The target is a putative NUDIX hydrolase.

Target sequence: MSVKNFVRVIIQNEKGELLVIFEKKWNCWVFPGGKIEPNEAPLEAAKREAFEETNLVIEDLEIVAEKVFSGKNQSCIGYLVKVNRYSGEVKNKELEKIADIKFKQIDYEFAVNRLFYAIEF

Starting binder sequence: GYEEILSHLMFFMYQPDDQDPKSKQELFKDVKEELKNNKDFSKEELELILFILKIIANYVKDPEIKKLVKEEIEIVEKLLKEKQ

Structure prediction before any mutation:
């Protein structure tokens, strides 16, 4: 058991801005998300990661894209999840891994095409 | 091509650091060969590949992978200059 799938979430505020986090390991902005744990569905992982990283409770979720990433003899699947309703106030809950969290104006179609790469906005 | 390269790089970034090092080394050898054998990348595609390679170069510890990534960065930078 070595390969994990992963999820990224699109959380949009009323101004149309998208929530992004600055990940210390990669030293870049990414959408909230992470690896899907064993016996966890993609939408369950989305809810867990959003809460663990940003303190937001997300609801009314929709998988809007899936993409396969290939290794030598294995592959994994990335899921992009649109969040239609959220509550709570943003807080950085993983200070050891996340340097900053903010809402940023990002074109949605550009974001969808880049979010499986999830690195620069 | 471009999609294959991104697919390999993102697979590497999402997998655990401590597993399957020889398979990871072979993955980067495949990326290098793909970069050498294909010249039909757009500027935007090369810029994204370069950005990802630089992220990996900065955090990766395996010396063979680090060497391959640096070589790939040089190839991509040369291709980018040819598009200017």
């Amino acid at each position: 058991m070595s390969v994990k799938n992963f999820v990224r979430v699109i959380i949009q505020n009323e101004k149309g801005e998208l929530l992004v986090i600055f990940e210390k390991k990669w030293n870049c902005w990414v959408f909230p998300g992470g690896k899907i744990e064993p016996n966890e569905a993609p939408l369950e992982a989305a809810k867990r990661e959003a809460f663990e990283e940003t303190n937001l409770v997300i609801e009314d979720l929709e998988i809007v894209a899936e993409k396969v990433f290939s290794g030598k003899n294995q592959s994994c699947i990335g899921y992009l999840v649109k969040v239609n309703r959220y509550s709570g106030e943003v807080k950085n809950k993983e200070l050891e891994k996340i340097a900053d969290i903010k809402f940023k104006q990002i074109d949605y179609e550009f974001a969808v095409n880049r979010l499986f790469y999830a690195i620069e906005f | 091509g471009y999609e294959e390269i991104l697919s390999h790089l993102m697979f590497f970034m999402y997998q655990p650091d401590d597993q399957d090092p020889k398979s990871k080394q072979e993955l980067f050898k495949d990326v290098k060969e793909e970069l050498k054998n294909n010249k039909d990348f757009s500027k935007e595609e090369l810029e994204l590949i370069l950005f990802i390679l630089k992220i990996i170069a900065n955090y990766v510890k395996d010396p063979e992978i680090k060497k391959l990534v640096k070589e790939e960065i040089e190839i991509v930078e040369k291709l980018l200059k040819e598009k200017q």

All structures and binding effects described here were predictions from computer models of the interface, not measurements.

## Design 1

L48Y/F51K/Y59D was predicted to be deleterious. In the binder's third helix, position 48 lost its packing against target Y117, and K51 gave up the contacts phenylalanine had made with target I119 and E120. D59 formed a salt bridge with target K25, but this apparently could not offset the lost nonpolar contact.

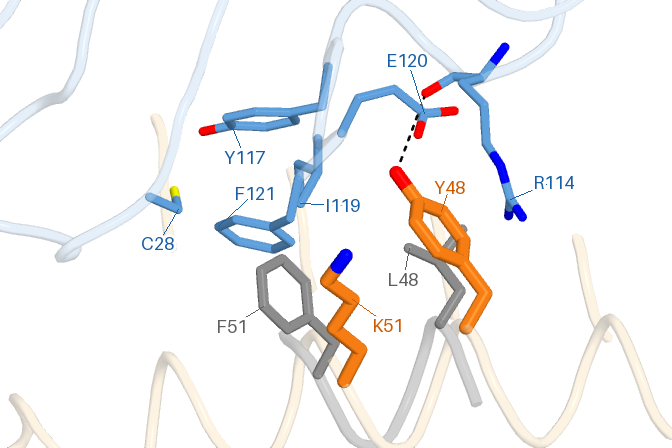
L48Y and F51K near target R114, Y117, I119 and E120, with old side chains gray, new ones orange and target residues blue. In every panel, a dashed line is a polar contact in that particular model; the discussion ignores those that don't recur across predictions.

## Design 2

E26L/D30N brought a large predicted loss. Both acidic residues of the second helix had met target K72, E26 by packing and D30 through a salt bridge. The variant could not be placed reliably on the target, so the importance of negative charge beside this lysine was only an inference.

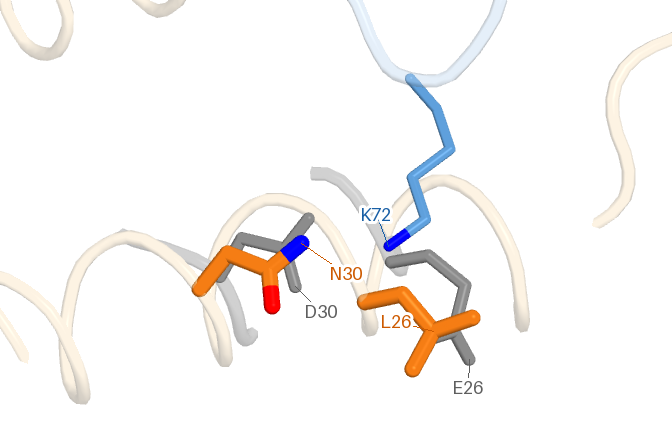
E26L and D30N beside target K72, with the variant overlaid on the earlier design's pose.

## Design 3

The L6H/E44N/I55E design was predicted to bind worse than the start. L6 had rested against target Y117, which histidine only grazed, while position 44 had little contact to lose. E55 still reached target W26 but left C28, and its carboxylate probably suited this nonpolar patch poorly.

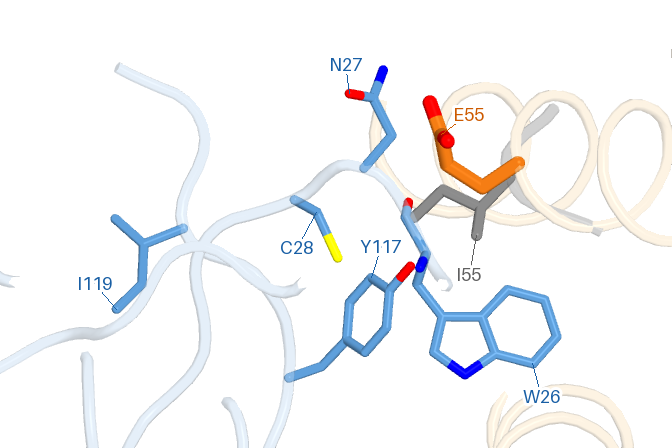
I55E near target W26, C28 and I119.

## Design 4

S23E/I55L gave a predicted gain. In the second helix, glutamate reached farther than serine, lying against target K72 and N73 and hydrogen-bonding to N73. L55 kept target C28 but released W26, which binder F12 and P16 now touched, and binder D18 gained a salt bridge with target K35. Either change could have been responsible, and both were carried forward in the best design so far.

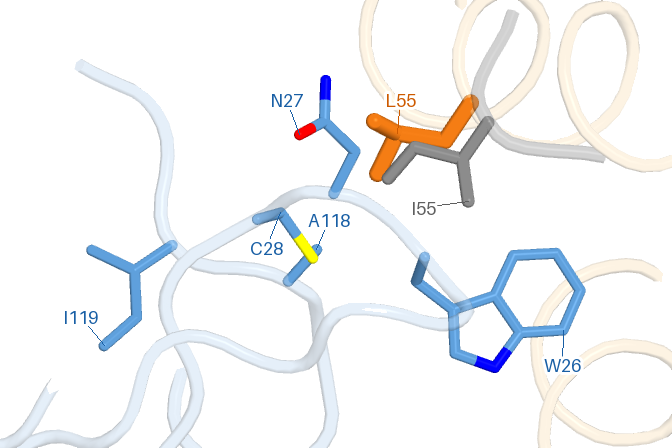
I55L near target W26, C28 and A118.

## Design 5

H8Y/M13I was expected to hurt considerably. H8, in the first helix, had hydrogen-bonded to the backbone of target S70, whereas tyrosine merely lay against S70 and G71. I13 kept target W26 and added Y117, but binder F12, E26 and L27 lost their packing. The larger ring at position 8 may have disturbed the fit along the target's S70–K72 stretch.

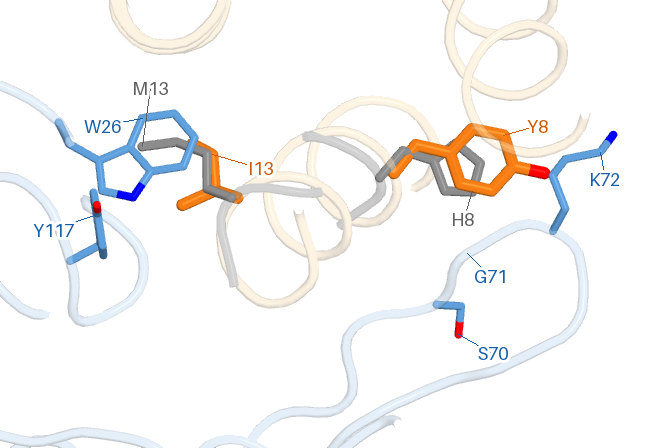
H8Y and M13I with target W26, S70, G71 and Y117.

## Design 6

A large predicted loss followed E3P/F11Y/L27W. Proline removed the salt bridge from binder position 3 to target K67. Y11 retained most of phenylalanine's broad contact surface but lost target V3, and W27 only skimmed target G71, against which leucine had fitted. Lost charge pairing and added bulk were both plausible causes.

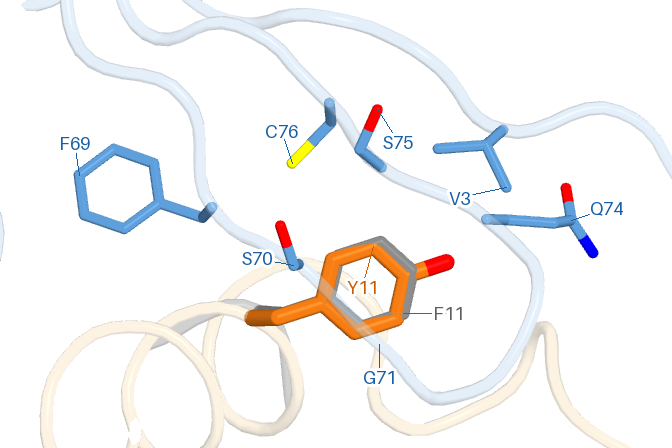
F11Y among target V3, F69, Q74 and C76.

## Design 7

S7Q/M13R/L27H was predicted to be strongly deleterious. Q7 still hydrogen-bonded to target S70, though no longer to its backbone, and binder H8 lost its hold on that residue. R13 formed a salt bridge with the target's E23 but brought positive charge close to target R8, a likely cost. A new bond from H27 to the backbone of target K72 did not rescue the design.

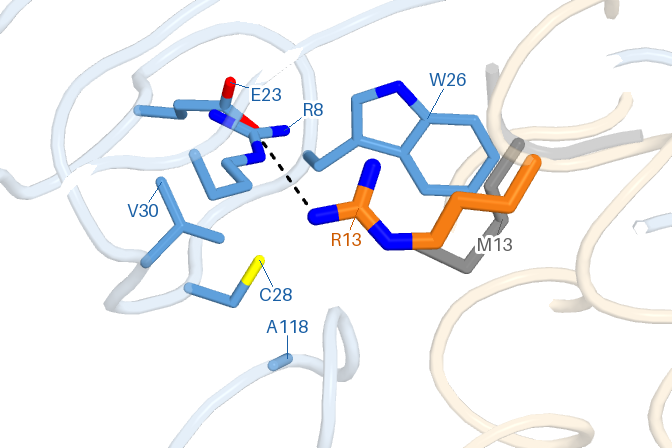
M13R near target R8, E23 and W26.

## Design 8

With F11L/P16Q/L48N, the binder was predicted to bind much worse. Leucine covered less surface than F11, losing target V3, G71 and Q74, and binder H8 again disengaged from target S70. Q16 left target W26, while N48 traded packing against target R114 and Y117 for a hydrogen bond to R114. Each change shed nonpolar contact, which probably added up.

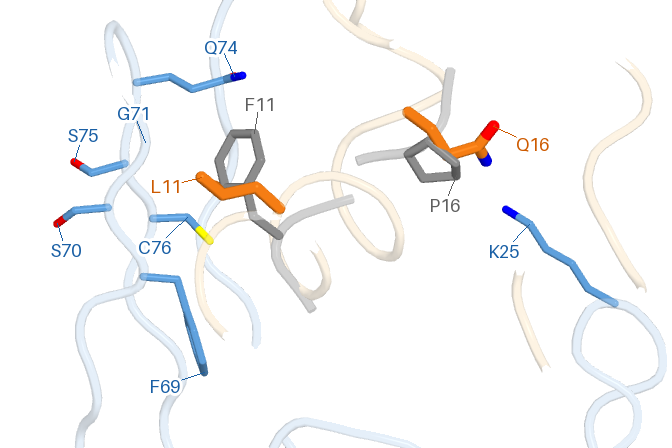
F11L and P16Q with target K25, F69, G71 and Q74.

## Design 9

M13L/L48W was expected to hurt. L13 still met target W26, and W48 still lay against target R114 and Y117. Apart from binder F12 slipping off W26, the contacts offered little explanation.

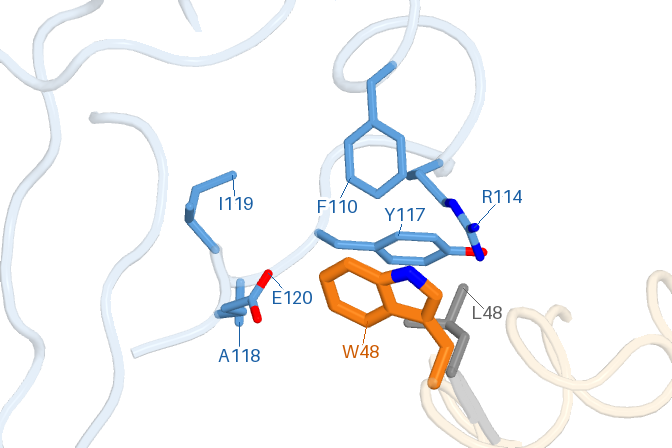
L48W beside target R114 and Y117.

## Design 10

For L27E/I56L/Y59F, the predicted loss was large. E27 kept target G71 and added a hydrogen bond to the K72 backbone, while position 56 lost only a marginal contact. F59 kept target K25 but left W26, as did binder F12 and P16. Uncovering that tryptophan may have been costly, although no change was tested alone.

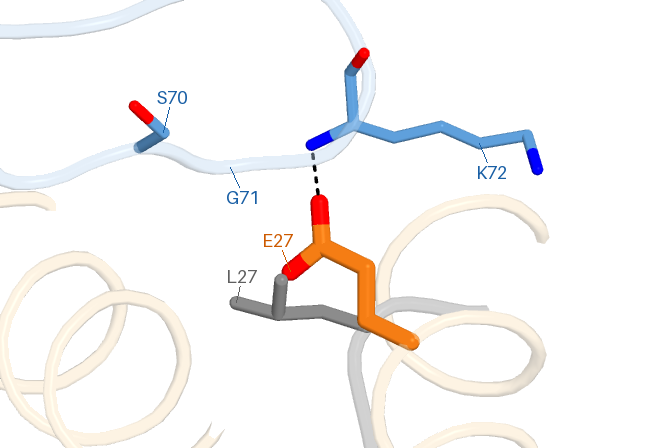
L27E beside target S70, G71 and K72.

## Design 11

S7D/F11L/E23D was expected to hurt badly. D7 gained a salt bridge with target K67, but both it and binder H8 were left without bonds to the target S70 backbone. L11 again covered less than phenylalanine, and the shorter D23 no longer reached target N73. The new charge pair seemed a poor exchange for this close fit.

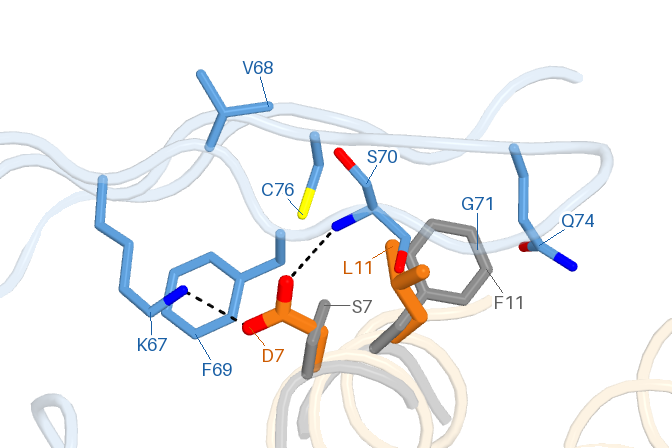
S7D and F11L near target K67, F69, S70 and Q74.

## Design 12

M10I/Y14E/P16Y was predicted to be beneficial. I10 preserved methionine's contacts with target F69 and Y117. E14 stayed against target F6 and exchanged tyrosine's bond to the target F116 backbone for a salt bridge with R8. In the following binder loop, Y16 spanned target K25 and W26, where proline had touched only W26. Charge pairing and broader ring contact could each have contributed. All three changes joined S23E/I55L in the best design so far.

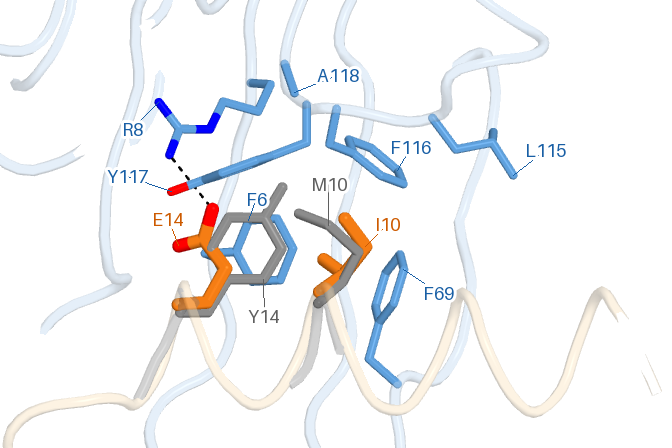
M10I and Y14E with target F6, R8, F69 and Y117.

## Design 13

The E14Q/Y16L/D30E variant was predicted to bind worse than design 12. Q14 replaced the salt bridge to target R8 with a hydrogen bond and also bonded to target Y117 and K35. L16 and E30 kept their partners, but binder D17 lost its salt bridge with target K25, and F12 left target W26. The result suggested that neutral hydrogen bonds did not make up for the charge pairs.

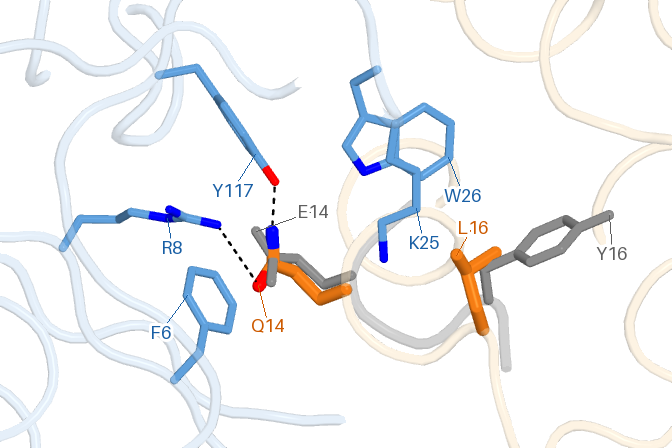
E14Q and Y16L near target R8, K25 and W26.

## Design 14

Q19I/I52H was predicted to be neutral. Neither original residue had a stable target contact. I19, in a loop, only brushed target V3 and Q74, while H52 settled against target Y117 and A118 and hydrogen-bonded to the A118 backbone. These added contacts brought no evident advantage, and the changes were not kept.

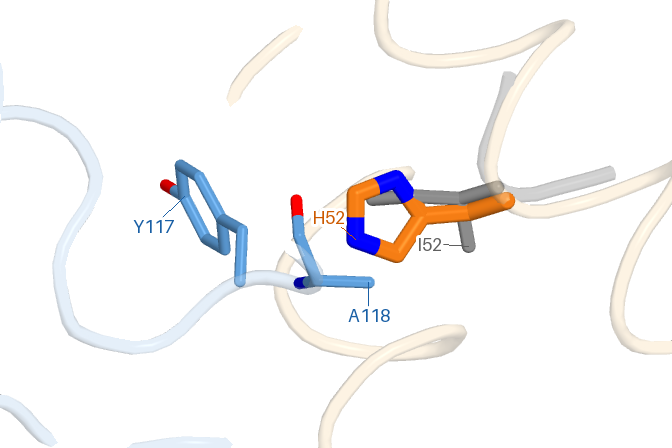
I52H beside target Y117 and A118.

## Design 15

H8Y/L27T produced a large predicted loss. As in design 5, tyrosine stayed against target S70 without histidine's backbone hydrogen bond. The smaller T27 fell away from target G71, and binder E23 lost its bond to target N73. Together, these losses probably loosened the grip on that target loop.

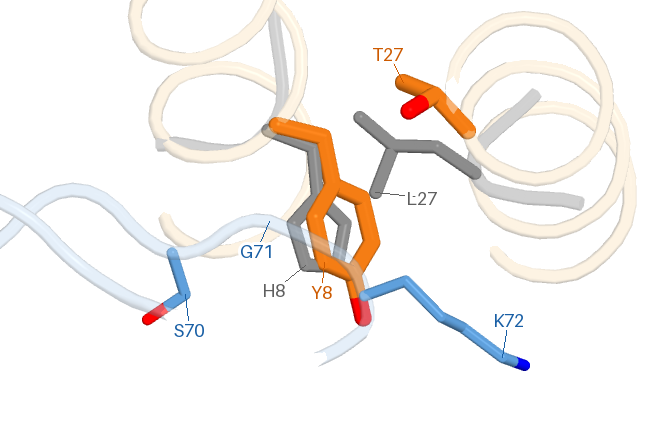
H8Y and L27T near target S70, G71 and K72.

## Design 16

F11Y/E26W/L55F was predicted to be highly deleterious. Y11 lost target Q74, while F55 kept target C28. W26 of the binder lay against target G71 and K72, but binder D30 lost its salt bridge with K72. As in design 2, removing acidic character beside this lysine may have mattered, though the other changes could have shared the cost.

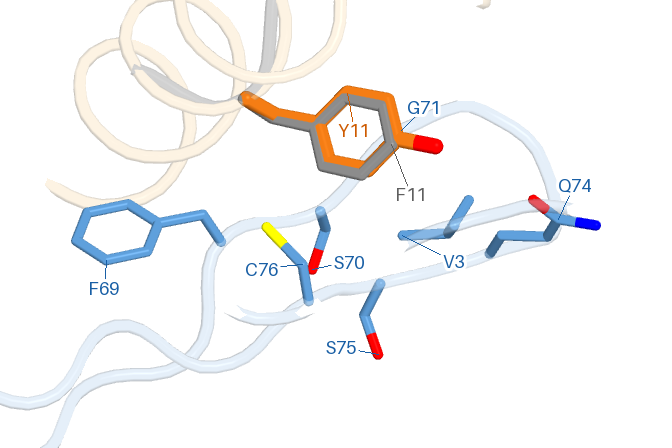
F11Y among target V3, F69, G71 and Q74.

## Design 17

L6M/Q19I was expected neither to help nor to hurt. L6 had no lasting target contact in design 12, and methionine reached target L115. I19 again made only glancing contact with target V3 and Q74. Both positions appeared peripheral, and neither change was retained.

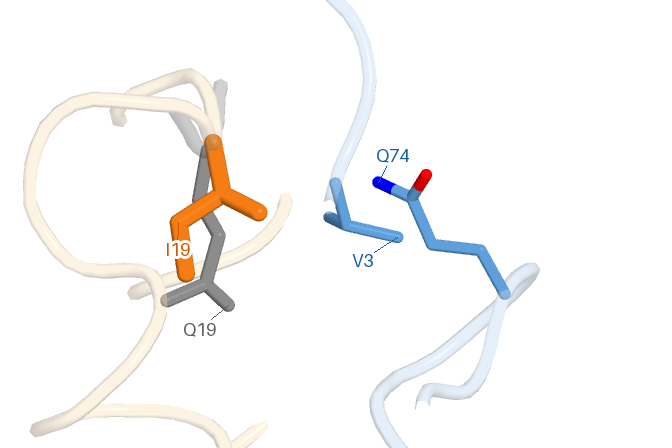
Q19I near target V3 and Q74.

## Design 18

L27T/I52H yielded no clear predicted gain or loss. T27 again left target G71, and H52 repeated its contacts with target Y117 and A118. Since I52H had also been part of a neutral pair, leucine at position 27 looked dispensable, pointing to H8Y as the likelier source of the loss in design 15.

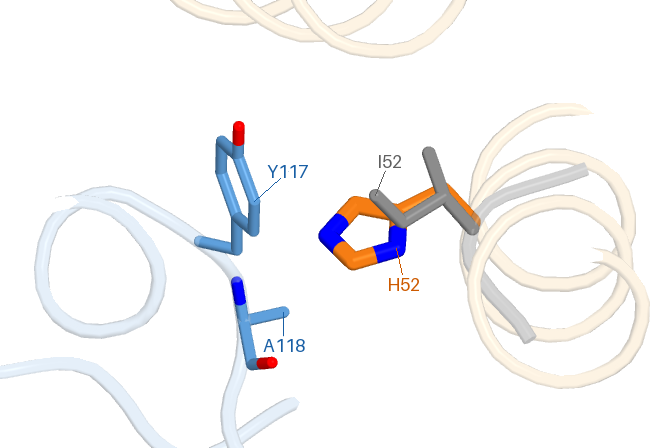
I52H against target Y117 and A118.

## Design 19

H8Y/Q19I was predicted to bind worse than the best design so far. Y8 once more touched target S70 without bonding to its backbone, and I19 remained at the margin. Because Q19I had appeared in two neutral designs, the loss most plausibly came from replacing histidine.

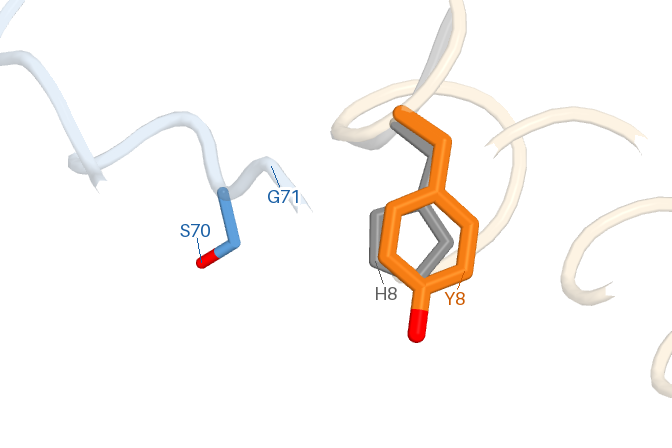
H8Y beside target S70 and G71.

## What the predictions favored

Design 12, carrying M10I/Y14E/P16Y/S23E/I55L, was the best overall and was predicted to bind better than the start, with a confidently modelled interface.

Final binder sequence: GYEEILSHLIFFMEQYDDQDPKEKQELFKDVKEELKNNKDFSKEELELILFILKLIANYVKDPEIKKLVKEEIEIVEKLLKEKQ

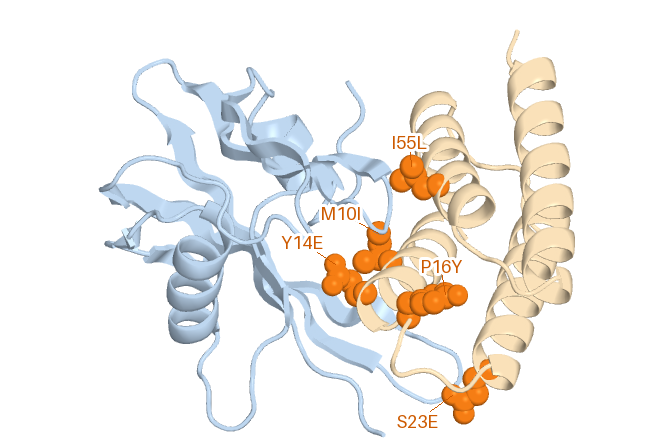
The final complex, with the target pale blue, the binder pale orange and side chains that differ from the start shown as orange spheres.

The predictions favored a first helix fitted closely to the target's F69–C76 segment. Binder S7 and H8 hydrogen-bonded to the target S70 backbone, with the clearest evidence supporting histidine over tyrosine at position 8. F11 supplied a broad nonpolar face, and every design with leucine or tyrosine there had a large predicted loss, though always alongside other changes.

Acidic side chains were favored opposite the target's basic ones: binder E3 with K67, E14 with R8, D17 with K25, D18 with K35, and E26 and D30 with K72. Binder E23 reached target N73. Nonpolar and aromatic residues completed the interface, with binder F12, M13, Y16 and Y59 around target W26, I10 against F69 and Y117, and L48, F51 and L55 meeting R114, A118 and C28, respectively.

The predictions argued against removing the acids near target K72, placing positive charge near target R8, or trading nonpolar packing for an isolated polar contact. Extra contacts from binder positions 6, 19 and 52 brought no predicted gain. Because changes always came in groups, these preferences were firmer for combinations than for single residues.